Student: The target is a Toprim domain-containing protein from Sulfoacidibacillus, possibly a single domain of it.

Target sequence: MHSVIIVEGKHDKERLSPLVNAETVILCTYGIPTHDHLMELKTTIGDAQVYIFTDHDRAGRRIRGILNEEFPDAVHLHTKAEYGGVENTPLVYLTHILERYELLAETNERHM

Starting minibinder sequence: MSEEEREADERFRAVARVVEKHIARAGGASPGMYPRIYQRLKNASDAELERVLEEVVAEARAQ

Backbone model:
């Protein structure tokens, strides 16, 4: 089973991409998603575990609400408002969040 | 161990995994390289951990 993190834009995806494990896919809404875009997301996601990781600003809250209606079982991830969005969140903080939810780059890549 | 120490240890270990991933992906790791990176990160402040992560990520993207 794979995991999907939904973020708002390309820079959010670029911030997270180097941190996630190989089984985690990052998808972007690119703003408020249209109905057609939501249907494409649903098809791509399938039965993967969804993590919604949008910003705390007005647009991010709107997008999160729309995604929550389509993916009611999604896990909600949050950055701190003081950081100014996912793309500006310290990598150390993102690493901590991703580790907590088992989305972080993998320890089993280093065999002991 | 105090809660602060436990949280710092978790952050260090998570950062080390990301660093190791990118070093291994670059294919340039020598046998002694991982212990030295581990020692650099073990007692690093959050600010230094952030600098290391930024450097590793930036190098990975330059490829």
């Amino acid at each position: 089973m794979h995991s999907v993190i939904i973020v708002e834009g390309k820079h959010d995806k670029e911030r997270l991409s180097p941190l996630v494990n190989a089984e985690t896919v990052i998808l972007c809404t690119y703003g408020i998603p249209t109905h057609d875009h939501l249907m494409e997301l649903k098809t791509t996601i399938g039965d993967a575990q969804v993590y919604i990781f949008t910003d705390h600003d007005r647009a991010g809250r709107r997008i999160r609400g729309i995604l929550n209606e389509e993916f009611p079982d999604a896990v909600h991830l949050h950055t701190k408002a003081e950081y100014g969005g996912v793309e500006n969140t310290p990598l150390v903080y993102l690493t901590h969040i991703l580790e907590r939810y088992e989305l972080l780059a993998e320890t089993n890549e280093r065999h002991m | 161990m105090s809660e602060e120490e436990r949280e710092a240890d978790e952050r260090f270990r998570a950062v080390a995994r990301v660093v190791e991933k990118h070093i291994a992906r670059a294919g340039g790791a020598s046998p002694g390289m991982y212990p030295r990176i581990y020692q650099r990160l073990k007692n690093a402040s959050d600010a230094e951990l952030e600098r290391v992560l930024e450097e590793v990520v930036a190098e990975a993207r330059a490829q």

Tutor: All structures and binding effects discussed here are inferred by computation, not observed in experiments.

Student: What does A to I at position 14, in the binder's first helix, do?

Tutor: The variant ranks worse than the starting design, which remains the current lead. Binder A14 rests against target E99, while isoleucine also reaches target T95 and L104. Those added contacts bring no benefit, perhaps because a branched side chain crowds a spot that suits a methyl group.

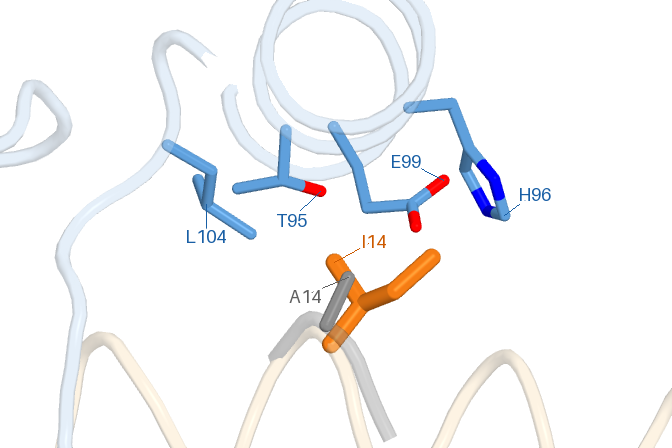
A to I at position 14 near target T95, H96, E99 and L104, with the old side chain gray, the new one orange and target residues blue, as in all close-ups. Only one of the repeated predictions is pictured each time, with dashes for its possible hydrogen bonds; a bond that most other predictions lack is treated as absent in the text.

Student: What about P to S at position 31, in a binder loop?

Tutor: The ranking is essentially unchanged, and the substitution is not kept. Neither residue makes lasting contact with the target, and the loop appears to tolerate losing proline's rigidity.

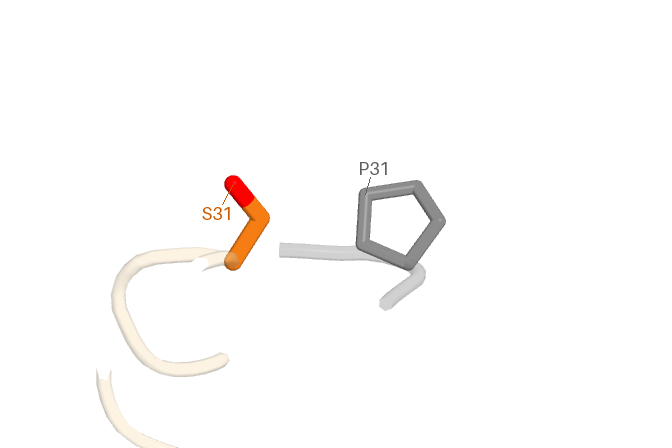
P to S at position 31, with the old binder overlaid on the new pose and no target residue near enough to draw.

Student: And L to S at position 53, in the third helix?

Tutor: The modelled interface deteriorates sharply. Binder L53 lies against target L91 and V92, and with serine the complex can no longer be predicted reliably. A small polar side chain probably leaves that hydrophobic patch poorly covered.

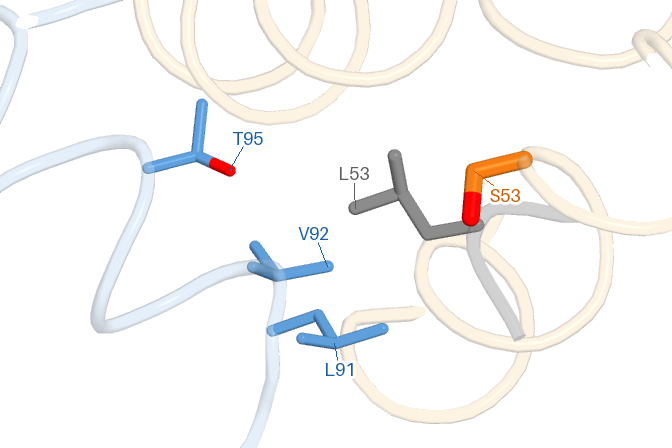
L to S at position 53 near target L91, V92 and T95, with the variant overlaid on the earlier pose.

Student: How do D to E at position 46 and L to F at position 49 fare together?

Tutor: This variant ranks far worse. Binder D46 and L49, both in the third helix, only graze target V92, yet the new pair leaves the binding mode uncertain. Both side chains grow, so crowding is plausible, but this variant cannot tell us which is responsible.

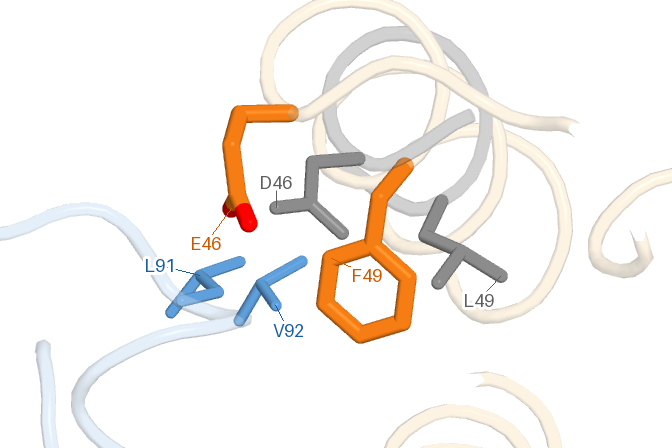
D to E at position 46 and L to F at position 49 near target L91 and V92, overlaid on the earlier pose.

Student: What happens with L to W at position 49 alone?

Tutor: There is a large deterioration in the modelled interface, with no dependable placement of the binder. Since binder L49 only brushes target V92, lost contact explains little. The bulky indole may instead disturb the binder's own packing or obstruct its approach.

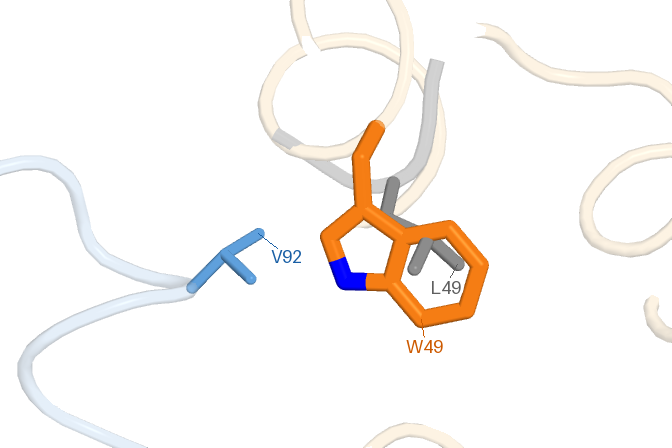
L to W at position 49 near target V92, overlaid on the earlier pose.

Student: How about E to V at position 54, further along that helix?

Tutor: It ranks about the same, so the current lead stands. Binder E54 leans on target L91, which the shorter valine hardly reaches. Elsewhere, binder K21 gains a hydrogen bond to the backbone of target P18, possibly offsetting that loss.

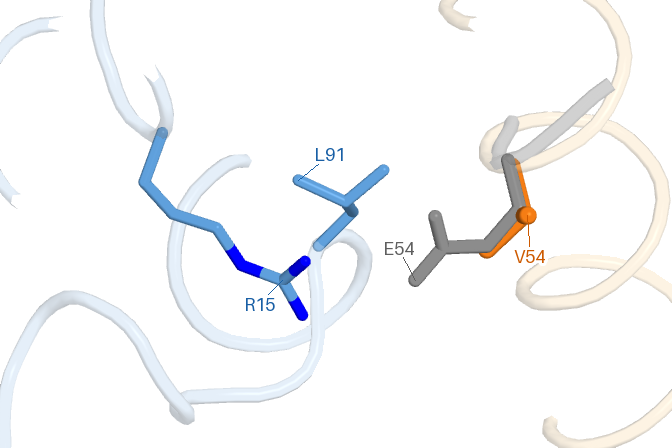
E to V at position 54 near target R15 and L91.

Student: What follows from E to L at position 20, in the first helix?

Tutor: The modelled interface improves, and this variant becomes the current lead. Binder E20 has no consistent partner, whereas leucine settles against target T107. A nonpolar side chain likely suits threonine's methyl group better than a charged one does. Binder K21 also gains a hydrogen bond to the backbone of target P18.

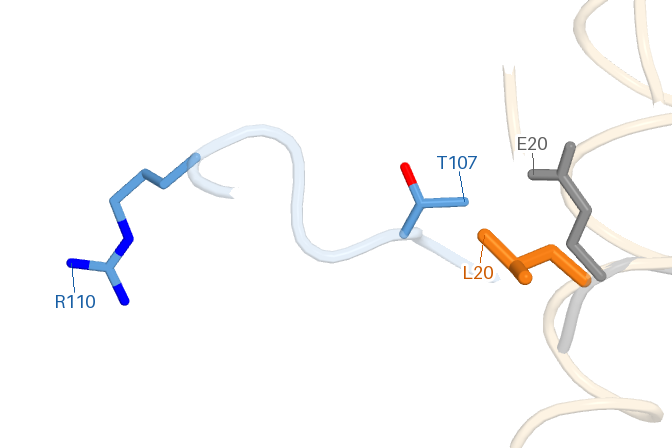
E to L at position 20 near target T107 and R110.

Student: With L20 in place, what about Y to V at position 34 plus E to W at position 50?

Tutor: The pair ranks far worse and gives no trustworthy complex. Binder Y34, in the second helix, contacts target M112. Binder E50, in the third, forms a salt bridge with target R15, sits against P90, L91 and V92, and hydrogen-bonds to the backbone of L91 and V92. Tryptophan cannot reproduce a carboxylate's interactions, though shrinking the tyrosine may also contribute.

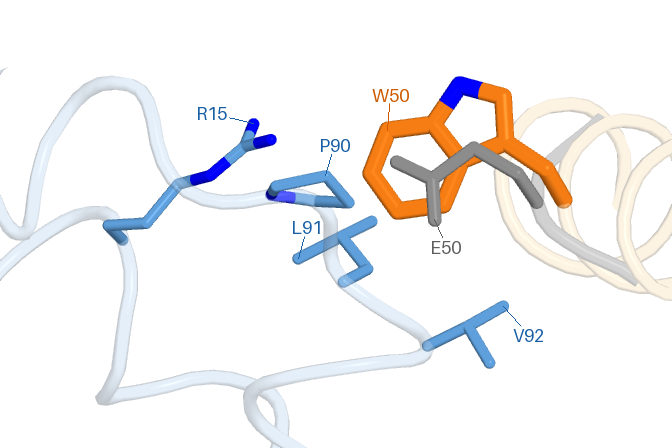
E to W at position 50 near target R15, P90, L91 and V92, overlaid on the earlier pose.

Student: And V to T at position 56, in the third helix?

Tutor: This one ranks better and takes over as the current lead, retaining L20. Neither valine nor the similarly shaped but more polar threonine steadily touches the target, so the contacts do not explain the gain.

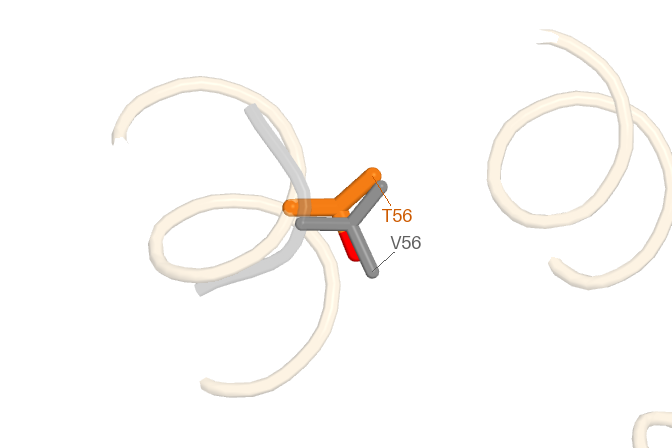
V to T at position 56, with no target residue near enough to draw.

Student: What comes of E to N at position 50 with L to F at position 53?

Tutor: The modelled interface deteriorates badly, and the binder's position becomes uncertain. Asparagine is shorter than binder E50 and has no charge to pair with target R15. Phenylalanine stays hydrophobic but may fit target L91 and V92 less well than leucine. Either substitution could be responsible.

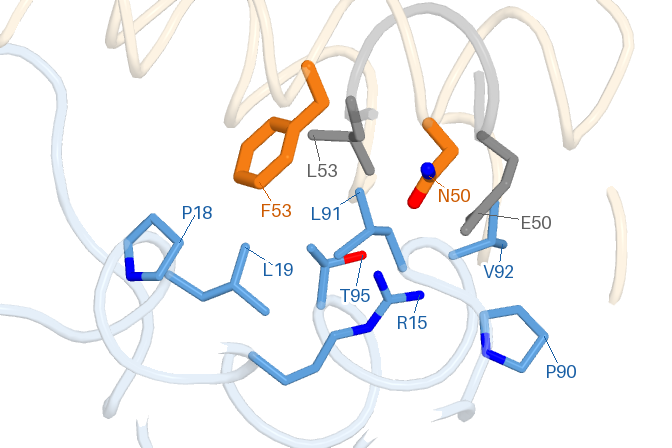
E to N at position 50 and L to F at position 53 near target R15, P18, L19, P90, L91, V92 and T95.

Student: How does R to K at position 17, in the first helix, compare?

Tutor: It ranks worse than the current lead. Binder R17 forms a salt bridge with target E99, hydrogen-bonds to the backbone of A105 and touches T107. Lysine keeps the salt bridge and lies against target E99 and L104, but gives up the others. Binder K21 also loses its hydrogen bonds to the backbone of target P18 and V20, and binder Y34 leaves target T107. Charge alone seems insufficient: arginine's broad guanidinium group can engage several partners at once.

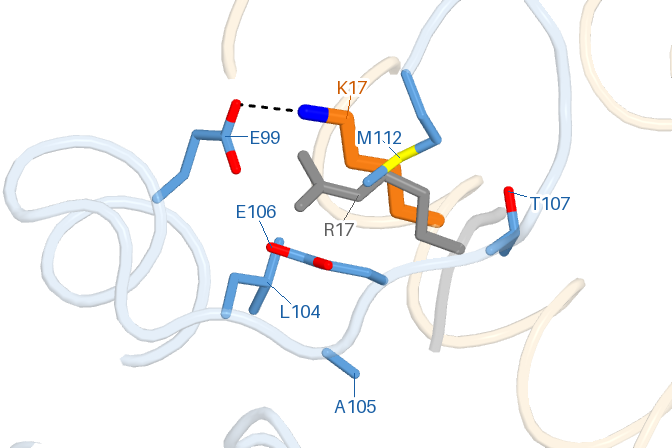
R to K at position 17 near target E99, L104, A105, E106, T107 and M112.

Student: What does L to W at position 49 do now that the binder carries L20 and T56?

Tutor: Again the variant ranks far worse. Leucine's light touch on target V92 gives way to an unreliable complex, suggesting that those substitutions make no room for tryptophan.

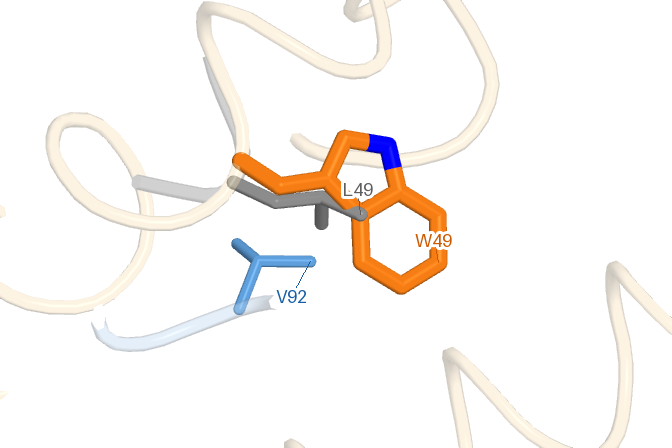
L to W at position 49 beside target V92, with the variant superimposed on the earlier pose.

Student: What about V to L at position 18 and K to Q at position 21, both in the first helix?

Tutor: The modelled interface deteriorates. Binder V18 nestles against target L19 and L104, while leucine keeps L19 but trades L104 for A105. Binder Q21 touches target A105 and E106 without lysine's hydrogen bonds to the backbone of P18 and V20. Binder R17 gains salt bridges with target E106 and E109 but loses its bond to A105, and binder Y34 leaves target T107. The new charge pairs apparently fail to compensate, though neither substitution can be singled out.

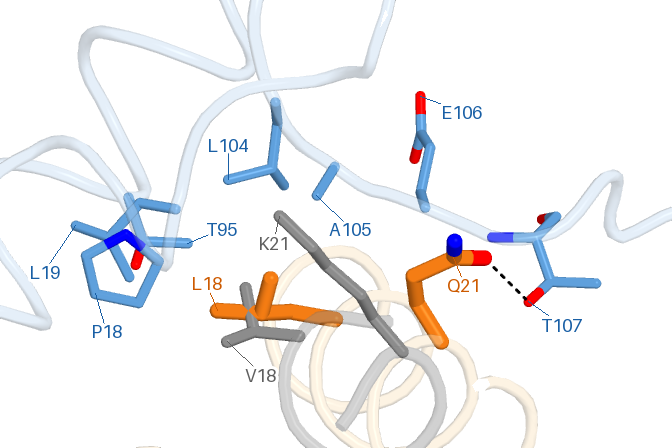
V to L at position 18 and K to Q at position 21 near target P18, L19, T95, L104, A105, E106 and T107.

Student: And K to H at position 21 with D to E at position 46?

Tutor: The modelled interface improves greatly, and both substitutions join the current lead. Binder H21 stays against target A105 but hydrogen-bonds to the backbone of E106, where lysine bonded to P18 and V20. Binder E46, like aspartate, only skims target V92. Binder L20 renews its contact with target T107 as binder Y34 loses its own. The compact imidazole may suit this target loop, but without separate variants neither substitution earns sole credit.

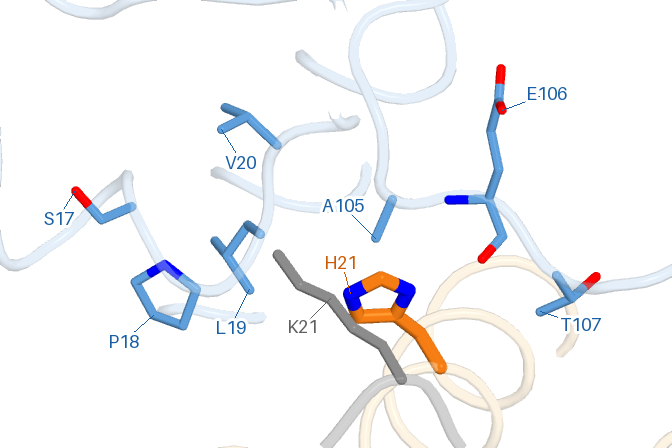
K to H at position 21 near target S17, P18, L19, V20, A105, E106 and T107.

Student: What is the effect of R to H at position 17?

Tutor: The variant ranks worse. Binder R17 pairs with target E99, rests on L104 and bonds to the backbone of A105, whereas histidine scarcely reaches A105. Target H111 also loses its packing with binder L20 and A29 and its backbone hydrogen bond with binder M33. Shorter and mostly neutral, histidine probably cannot span this site.

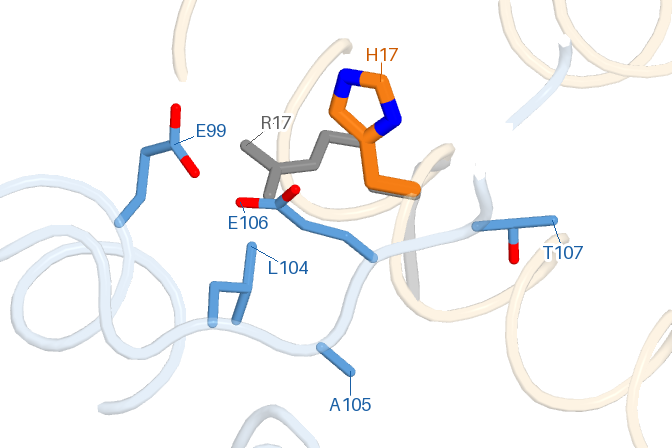
R to H at position 17 near target E99, L104, A105, E106 and T107.

Student: How does E to L at position 54 turn out?

Tutor: The modelled interface deteriorates. In the current lead, binder E54 both touches target L91 and forms a salt bridge with R15, and leucine keeps only the former. Binder H21 gains packing against target E106, but binder L20, A29 and M33 lose their contacts with target H111. Valine's neutral result came in a design without that salt bridge, so the charge may matter more now.

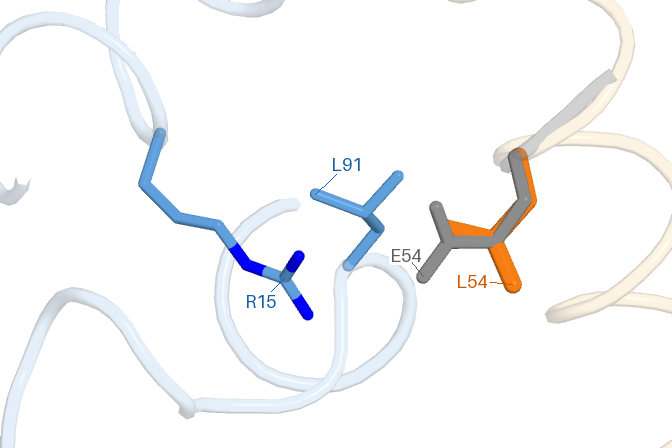
E to L at position 54 near target R15 and L91.

Student: What about L to F at position 49 with E to D at position 54?

Tutor: Together they rank far worse, leaving no convincing binding mode. Aspartate keeps the charge of binder E54 but may fall short of target R15 and L91. Phenylalanine adds bulk near target V92, and every variant with an aromatic residue at binder position 49 has fared badly, although phenylalanine has not appeared alone.

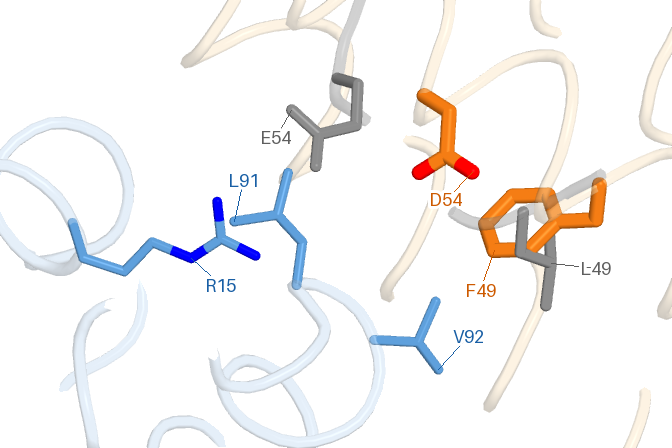
L to F at position 49 and E to D at position 54 near target R15, L91 and V92.

Student: And E to R at position 50?

Tutor: The modelled interface deteriorates severely, with no reliable fit to the target. Arginine likely repels target R15, and it cannot accept hydrogen bonds from the backbone of L91 and V92 as glutamate can. This single substitution supports the view that binder E50 is an anchor.

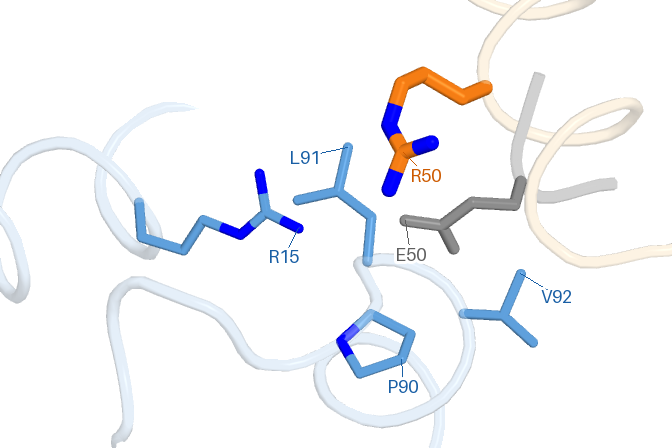
E to R at position 50 near target R15, P90, L91 and V92, overlaid on the earlier pose.

Student: Which design ranks best overall?

Tutor: The one combining E to L at position 20, K to H at position 21, D to E at position 46 and V to T at position 56. It ranks far better than the start, and its interface is predicted with confidence.

Final sequence: MSEEEREADERFRAVARVVLHHIARAGGASPGMYPRIYQRLKNASEAELERVLEETVAEARAQ

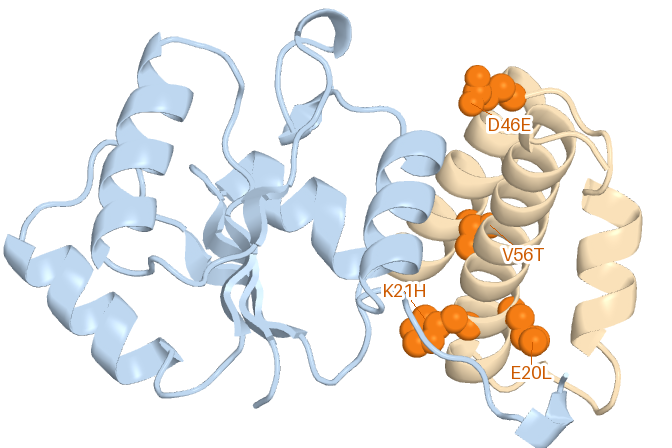
The final complex, with the target pale blue, the binder pale orange and side chains that differ from the start as orange spheres.

Student: So what does this target want from a binder?

Tutor: On the binder's third helix, the predictions favor glutamate at position 50 for target R15 and the backbone of L91 and V92, leucine at 53 for their hydrophobic side chains, and glutamate at 54, also for R15.

On the first helix, they favor small alanine at 14, arginine at 17 to link target E99 and A105, and leucine at 20 against target T107 and H111. Valine at 18 covers target L19 and L104, and histidine at 21, favored together with glutamate at 46, meets target A105 and E106.

Other contacts round out the modelled interface: binder H22 and V57 with target P18, binder R61 with the backbone of target E14, and binder A29, M33, Y34 and P35 with target H111 or M112.

The predictions argue against aromatic bulk at binder position 49, losing the acid at 50, a small polar residue at 53, isoleucine at 14, and lysine or histidine at 17.